# Designing a minibinder against a Roseovarius AsnC family protein

The target is an AsnC family protein from Roseovarius, possibly a single domain of it. Its site consists of a strand near the end of the chain, the tail that follows, and a neighbouring loop and helix.

Target sequence: MRCVFVNIRCKPGTSYRVAEEIALREIHSELYSTSGPFDLLLKLYVPEPEDVGHYINEHLLDIEGIERTETTLTFKAF

Starting minibinder, 68 residues: GPNEIVLLDAETFTLDLQGRDVEVEARVVRQGKEYTALATVRESVSNKDIDLLEEFAFKLKAEVAAQQ

Predicted starting complex, target first:
């Protein structure tokens, strides 16, 4: 599995509903509420055969209330 | 101390990823003796793009480590 971090900015008043919707998805993830310019931080585990960009689009970007996302990739020391 | 995470570099680059110019915010952090590079993007990237980002990140990490 590849691990990526997705920062999620929600429309005002929607962050709990967005978080609840993500929790109902059958995806391997951990979700945190954050302060600052983003409302949620999603640690997402993408199965190795999946394309990361397509996986995020398929499982997340149809959720009503999401305004924007930023994806952070980590390249760990060996 | 040795468990402290230290930000060593944070820069934005425009990279050619399979013919597209992609804005990438790159960070290099150190914890103890280990270095980690992070790349943040605001657009969808494919697995081939991620392989290219990894190659870039490895070179940046090595360059930053050499400056320490």
């Amino acid at each position: 599995m590849r691990c990526v971090f997705v920062n999620i900015r929600c429309k005002p008043g929607t962050s709990y509903r967005v978080a609840e919707e993500i929790a109902l998805r059958e995806i391997h993830s951990e979700l945190y509420s954050t302060s600052g310019p983003f409302d949620l931080l999603l640690k997402l585990y993408v199965p190795e055969p999946e394309d990361v960009g397509h996986y995020i689009n398929e499982h997340l970007l149809d959720i009503e209330g999401i305004e924007r996302t930023e994806t952070t990739l980590t390249f760990k020391a060996f | 101390g040795p468990n402290e995470i230290v930000l060593l570099d944070a820069e934005t680059f425009t990279l050619d990823l399979q013919g597209r110019d992609v804005e990438v915010e790159a960070r290099v952090v150190r914890q103890g003796k280990e270095y980690t590079a992070l790349a943040t993007v605001r657009e969808s990237v494919s697995n081939k793009d991620i392989d290219l980002l990894e190659e870039f990140a490895f070179k940046l990490k090595a360059e930053v480590a050499a400056q320490q």

All structures and changes in binding described here are computed, and none is measured.

At the start, the binder's third strand pairs with the target through backbone hydrogen bonds, while its first helix lies over the target's F75. Each candidate adds script-chosen swaps to the incumbent, the best design so far.

## The paired strands

What happens with Y35F/A39L, both on the binder's third strand? The pair is predicted to strengthen binding, and this candidate becomes the incumbent. Both positions keep their backbone hydrogen bonds, to the target's A77 and L73 respectively. Leucine also reaches the target's F75, and binder T40 settles against target T72. Added nonpolar contact is a plausible cause, although neither swap is tested alone.

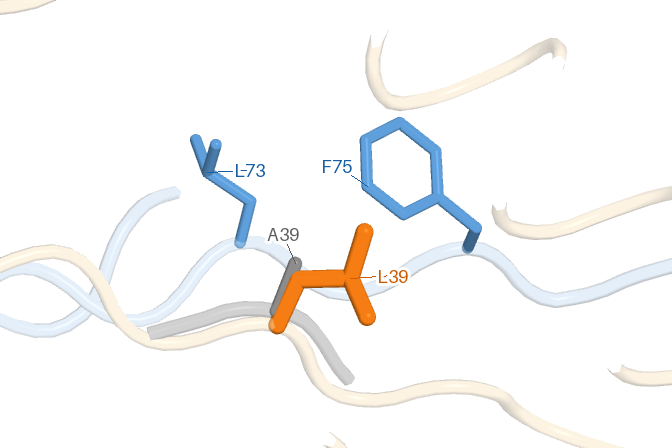
A39L beside target L73 and F75, with the old side chain gray, the new one orange and target residues blue. Each close-up shows one of several predicted models, with close polar atoms joined by dashes; some don't hold up in repeat predictions, and the text doesn't count them.

## Where the loop meets the helix

How does V45T/I50E fare, changing the binder's loop and first helix? Predicted binding is greatly reduced, with no reliable bound arrangement. In the incumbent, V45 shares a backbone hydrogen bond with target G53, and I50 rests on target V52, L73 and F75. Burying a carboxylate among those oily side chains is probably costly.

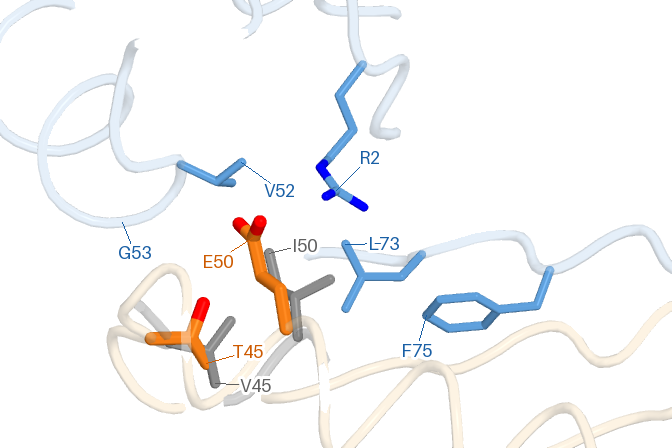
I50E and V45T laid onto the earlier design's pose, near target R2, V52, G53, L73 and F75.

What about a positive charge there, in S46Y/I50R? This candidate is expected to be a much weaker binder, and its placement is uncertain. The loop's S46 only grazes target D51, so it has little contact to lose. Tyrosine adds bulk, but the likelier problem is arginine bringing charge to the nonpolar patch that I50 covers.

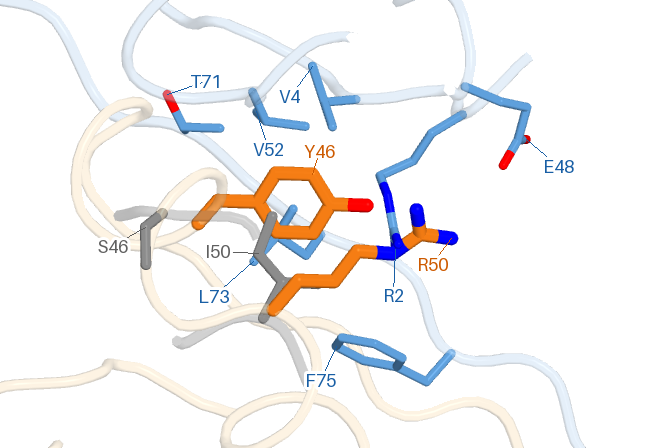
I50R and S46Y superimposed on the earlier design's pose, with target residues including R2, E48, V52, L73 and F75.

And A37P/I50K, which alters strand and helix together? It comes out far behind in the prediction, without a dependable pose. Binder A37 normally hydrogen-bonds to the backbone of target F75, and proline lacks the amide hydrogen used in strand pairing. Lysine again puts charge at position 50, so either swap could be responsible.

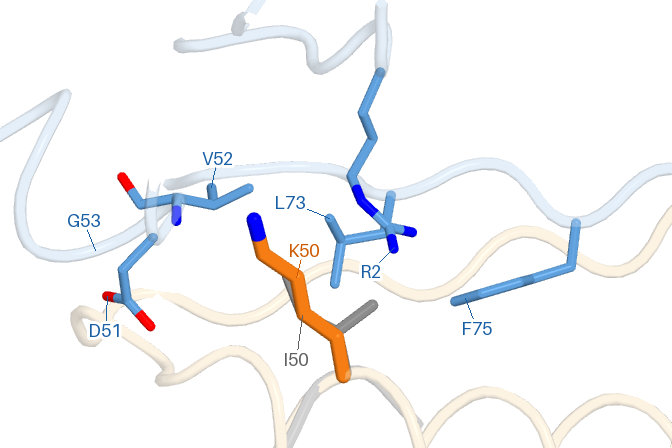
I50K placed on the earlier design's pose, among target R2, D51, V52, G53, L73 and F75.

## The end of the strand and the helix face

What do the larger side chains of V41L/E54W do? They are expected to reduce affinity sharply. On the strand, L41 keeps the backbone bond to target T71 and adds contact with target L73. On the helix, W54 lies against target F75 as glutamate does, but binder L53 loses touch with that ring. The extra bulk may disturb the fit, though the contacts hardly explain so large a drop.

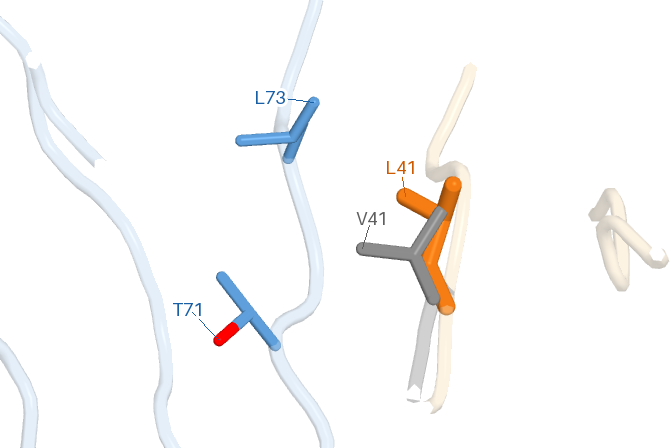
V41L next to target T71 and L73.

Where does V45A/F58Y land, trimming a loop residue and adding a hydroxyl on the helix? It is predicted to weaken binding greatly. Yet A45 retains the backbone bond to target G53, and Y58 sits against target F78 just as phenylalanine does. The contacts leave this result unexplained.

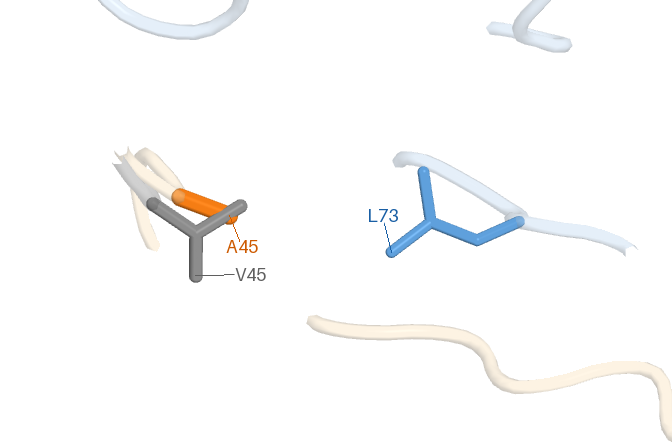
V45A shown with target L73.

What if the strand gains a ring and the helix gives one up, in V41Y/F58M? Predicted binding is steeply reduced, and no trustworthy complex emerges. The incumbent's V41 pairs with target T71, while its F58 leans on target F78. Tyrosine may fit poorly where compact, strand-favoring valine sits, but methionine's share is unknown.

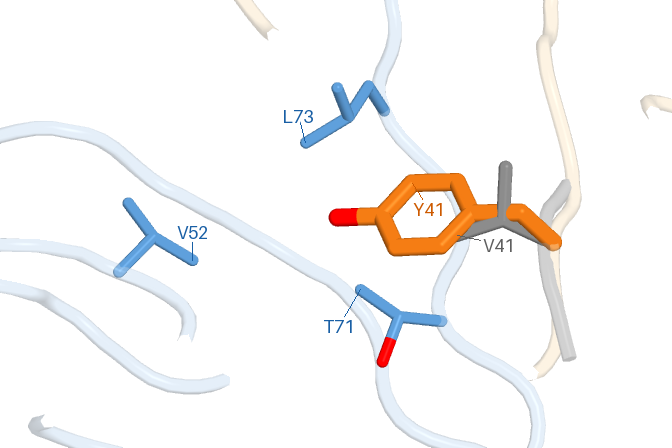
V41Y with target V52, T71 and L73.

How about E34W/V41Q, at opposite ends of the pairing strand? The candidate falls far behind in the prediction and cannot be placed reliably. Binder E34 has no lasting contact with the target, so suspicion leans toward position 41, where a flexible, polar glutamine replaces the valine opposite target T71.

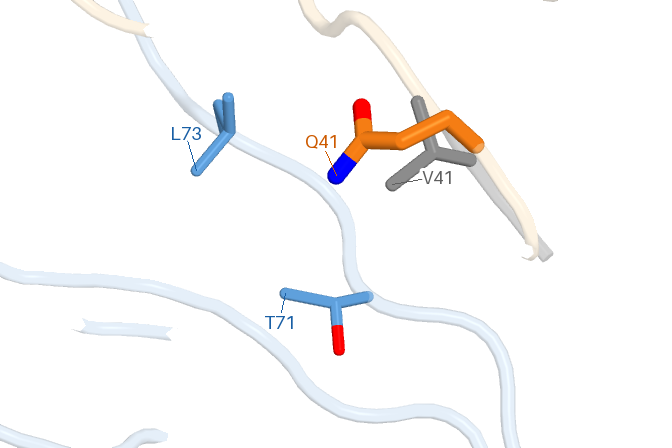
V41Q alongside target T71 and L73.

## Around the target's strand and tail

What follows from L39K/K61A, adding a lysine to the strand and removing one from the helix? The pair is expected to reduce affinity severely, leaving the pose unresolved. The incumbent's L39 covers target F75, while its K61 hydrogen-bonds to that residue's backbone and touches target F78. Charge beside the ring seems unfavorable, and alanine is too short to replace lysine's contacts.

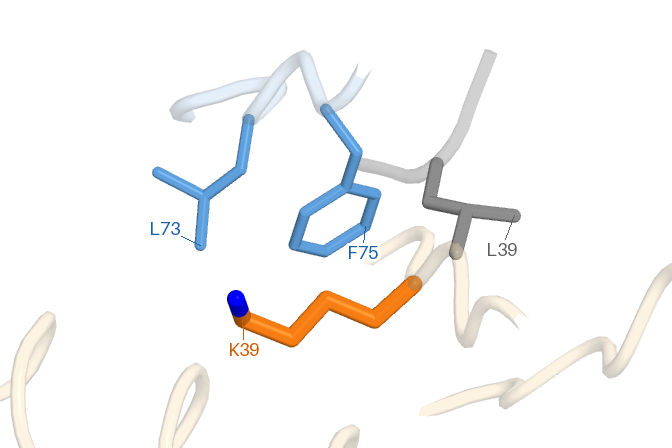
L39K near target L73 and F75.

How does the interface take L38H/S44L, in the strand and the loop after it? This is expected to be a far weaker binder, with no convincing placement. Binder L38 ordinarily lies across target T72 and T74, and S44 hydrogen-bonds to target N57. Histidine changes the shape and polarity of the first contact, and leucine has no hydroxyl for the second; either may matter.

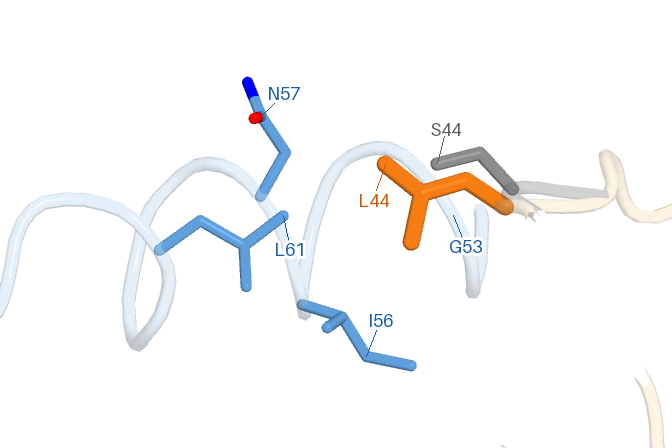
S44L amid target G53, I56, N57 and L61.

What should we expect of A37D/L53M, one swap in the strand and one in the helix? Predicted binding is heavily reduced, and the bound geometry is uncertain. Both original residues meet target F75, A37 through its backbone and L53 through packing. Aspartate is a poor strand former and would bring charge near the ring, though methionine may contribute too.

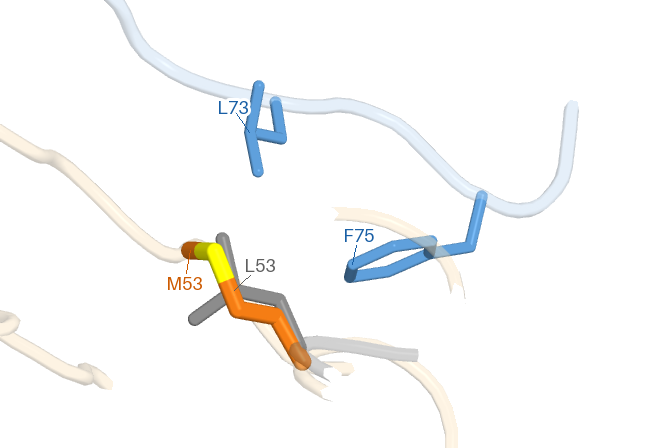
L53M beside target L73 and F75.

And if two strand residues turn small and polar, as in F35N/L38S? That is predicted to weaken binding markedly, with no well-defined pose. Asparagine could in principle keep F35's backbone bond to target A77, but serine cannot span target T72 and T74 as leucine does. Lost packing and a less stable strand are both plausible.

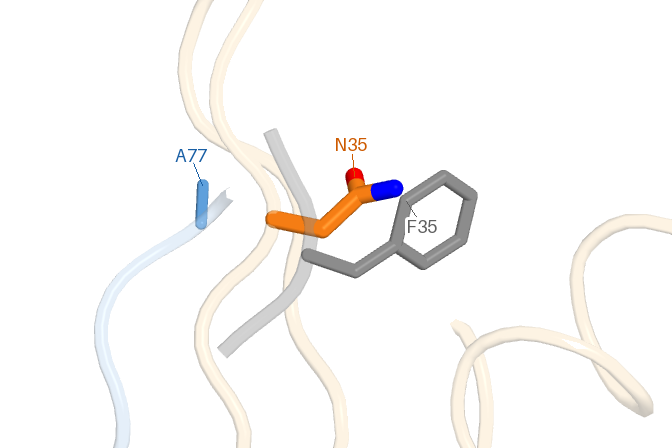
F35N next to target A77.

What comes of trading leucine and phenylalanine between strand and helix, in L39F/F58L? Predicted binding is essentially unchanged, so the incumbent stays. F39 preserves the backbone bond to target L73 and the contact with target F75, while L58 only brushes target F78. Binder L38 and T40 lose their packing on target T74 and T72, and S44 loses its bond to target N57. Either these contacts are dispensable or the larger ring compensates.

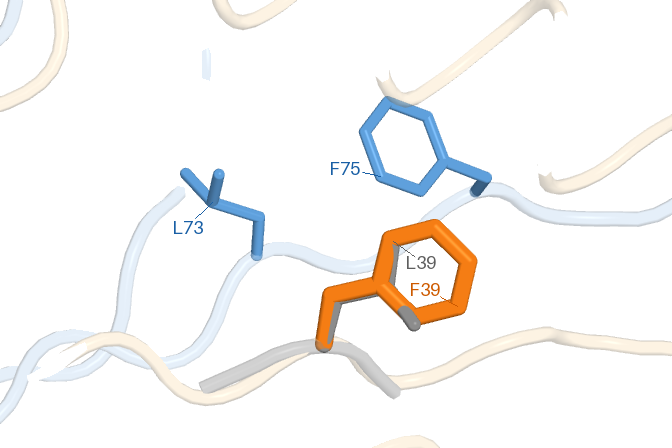
L39F with target L73 and F75.

## The helix and the neighbouring sheet

What is the effect of I50V/F58Q, both within the first helix? The pair is expected to enhance affinity, and it is carried forward in a new incumbent. Valine stays against target L73 and F75, exchanging contact with target V52 for R2. Q58 merely skims target K76 and F78, and binder S44 loses its bond to target N57. Position 50 remains nonpolar, which may be why it tolerates this swap, but the contacts do not clearly explain the gain.

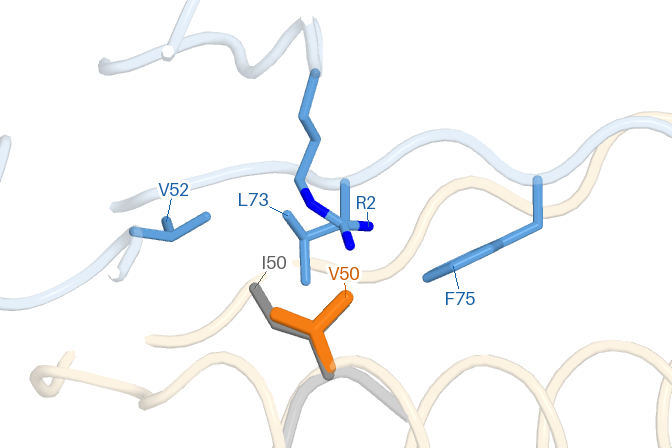
I50V among target R2, V52, L73 and F75.

How does this incumbent respond to F35W/V41E on its third strand? The candidate comes out far behind in the prediction, lacking a credible pose. F35 and V41 make backbone bonds to target A77 and T71, at either end of the pairing. Tryptophan may crowd one end, while glutamate puts a charged, less strand-favoring residue at the other.

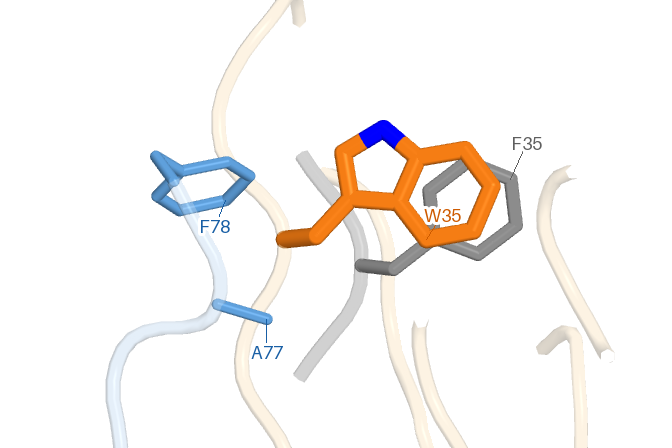
F35W beside target A77 and F78.

What about E25R/K61M, on the second strand and the helix? It is predicted to strengthen binding greatly, and becomes the incumbent. Where E25 has no stable contact, arginine forms a salt bridge with target E70. Methionine gives up lysine's hydrogen bonds to the backbone of target F75 and K76, and instead nestles against both while keeping contact with A77. Binder Q58 now bonds to the backbone of target K76 and F78. Charge pairing and a closer fit along the tail may both help, but their shares cannot be separated.

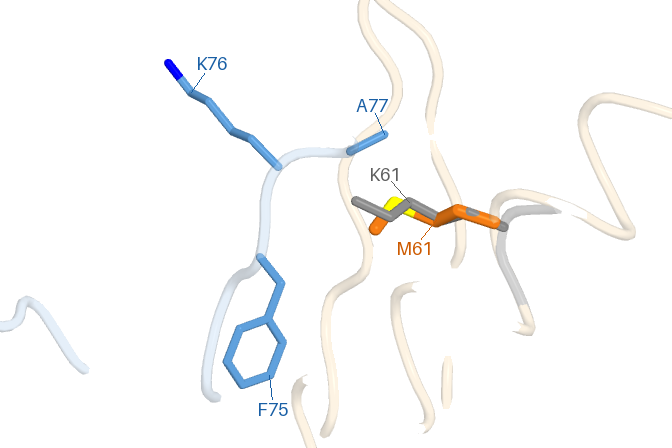
K61M with target F75, K76 and A77.

Where does R25P/A57D lead, again changing the second strand and the helix? It is expected to be a much weaker binder, and no secure pose is found. Proline removes the arginine that pairs with target E70 and may distort the sheet. Aspartate puts a charge where the small A57 meets target F75, which is probably unfavorable as well.

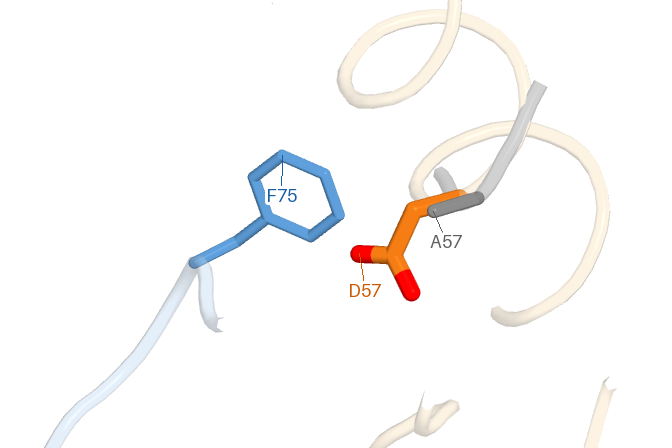
A57D next to target F75.

## What this target wants

The best design overall carries E25R/Y35F/A39L/I50V/F58Q/K61M. It is expected to be a far stronger binder than the starting design, and its interface is modelled with confidence.

Final sequence: GPNEIVLLDAETFTLDLQGRDVEVRARVVRQGKEFTALLTVRESVSNKDVDLLEEFAQKLMAEVAAQQ

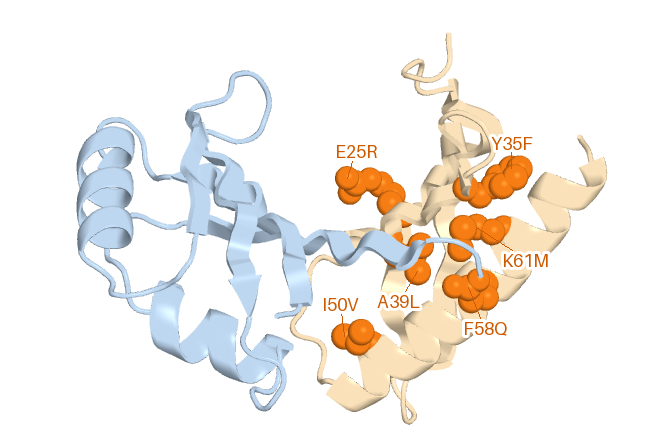
The whole final complex, with the target pale blue, the binder pale orange and side chains that differ from the start as orange spheres.

The predictions favor a binder strand whose positions 35, 37, 39 and 41 pair with the backbone of target A77, F75, L73 and T71. They favor phenylalanine at 35, alanine at 37, leucine or possibly phenylalanine at 39, and valine at 41, with L38 lying across target T72 and T74. Binder V45 and N47 hold the target's E50 to G53 stretch through hydrogen bonds.

Target F75 is the centre of the packing, surrounded by binder L39, V50, L53, E54, A57 and M61. The preferred side chains here are mostly nonpolar, with valine or isoleucine at 50. Polar partners serve at the edges, where R25 meets target E70 and Q58 reaches the backbone of the tail.

The predictions disfavor candidates with charge at binder positions 37, 39, 50 or 57, proline in the strands, a polar residue at 38, or any of the tested replacements for V41 and V45. Because every swap comes with a partner, these preferences are inferences from pairs.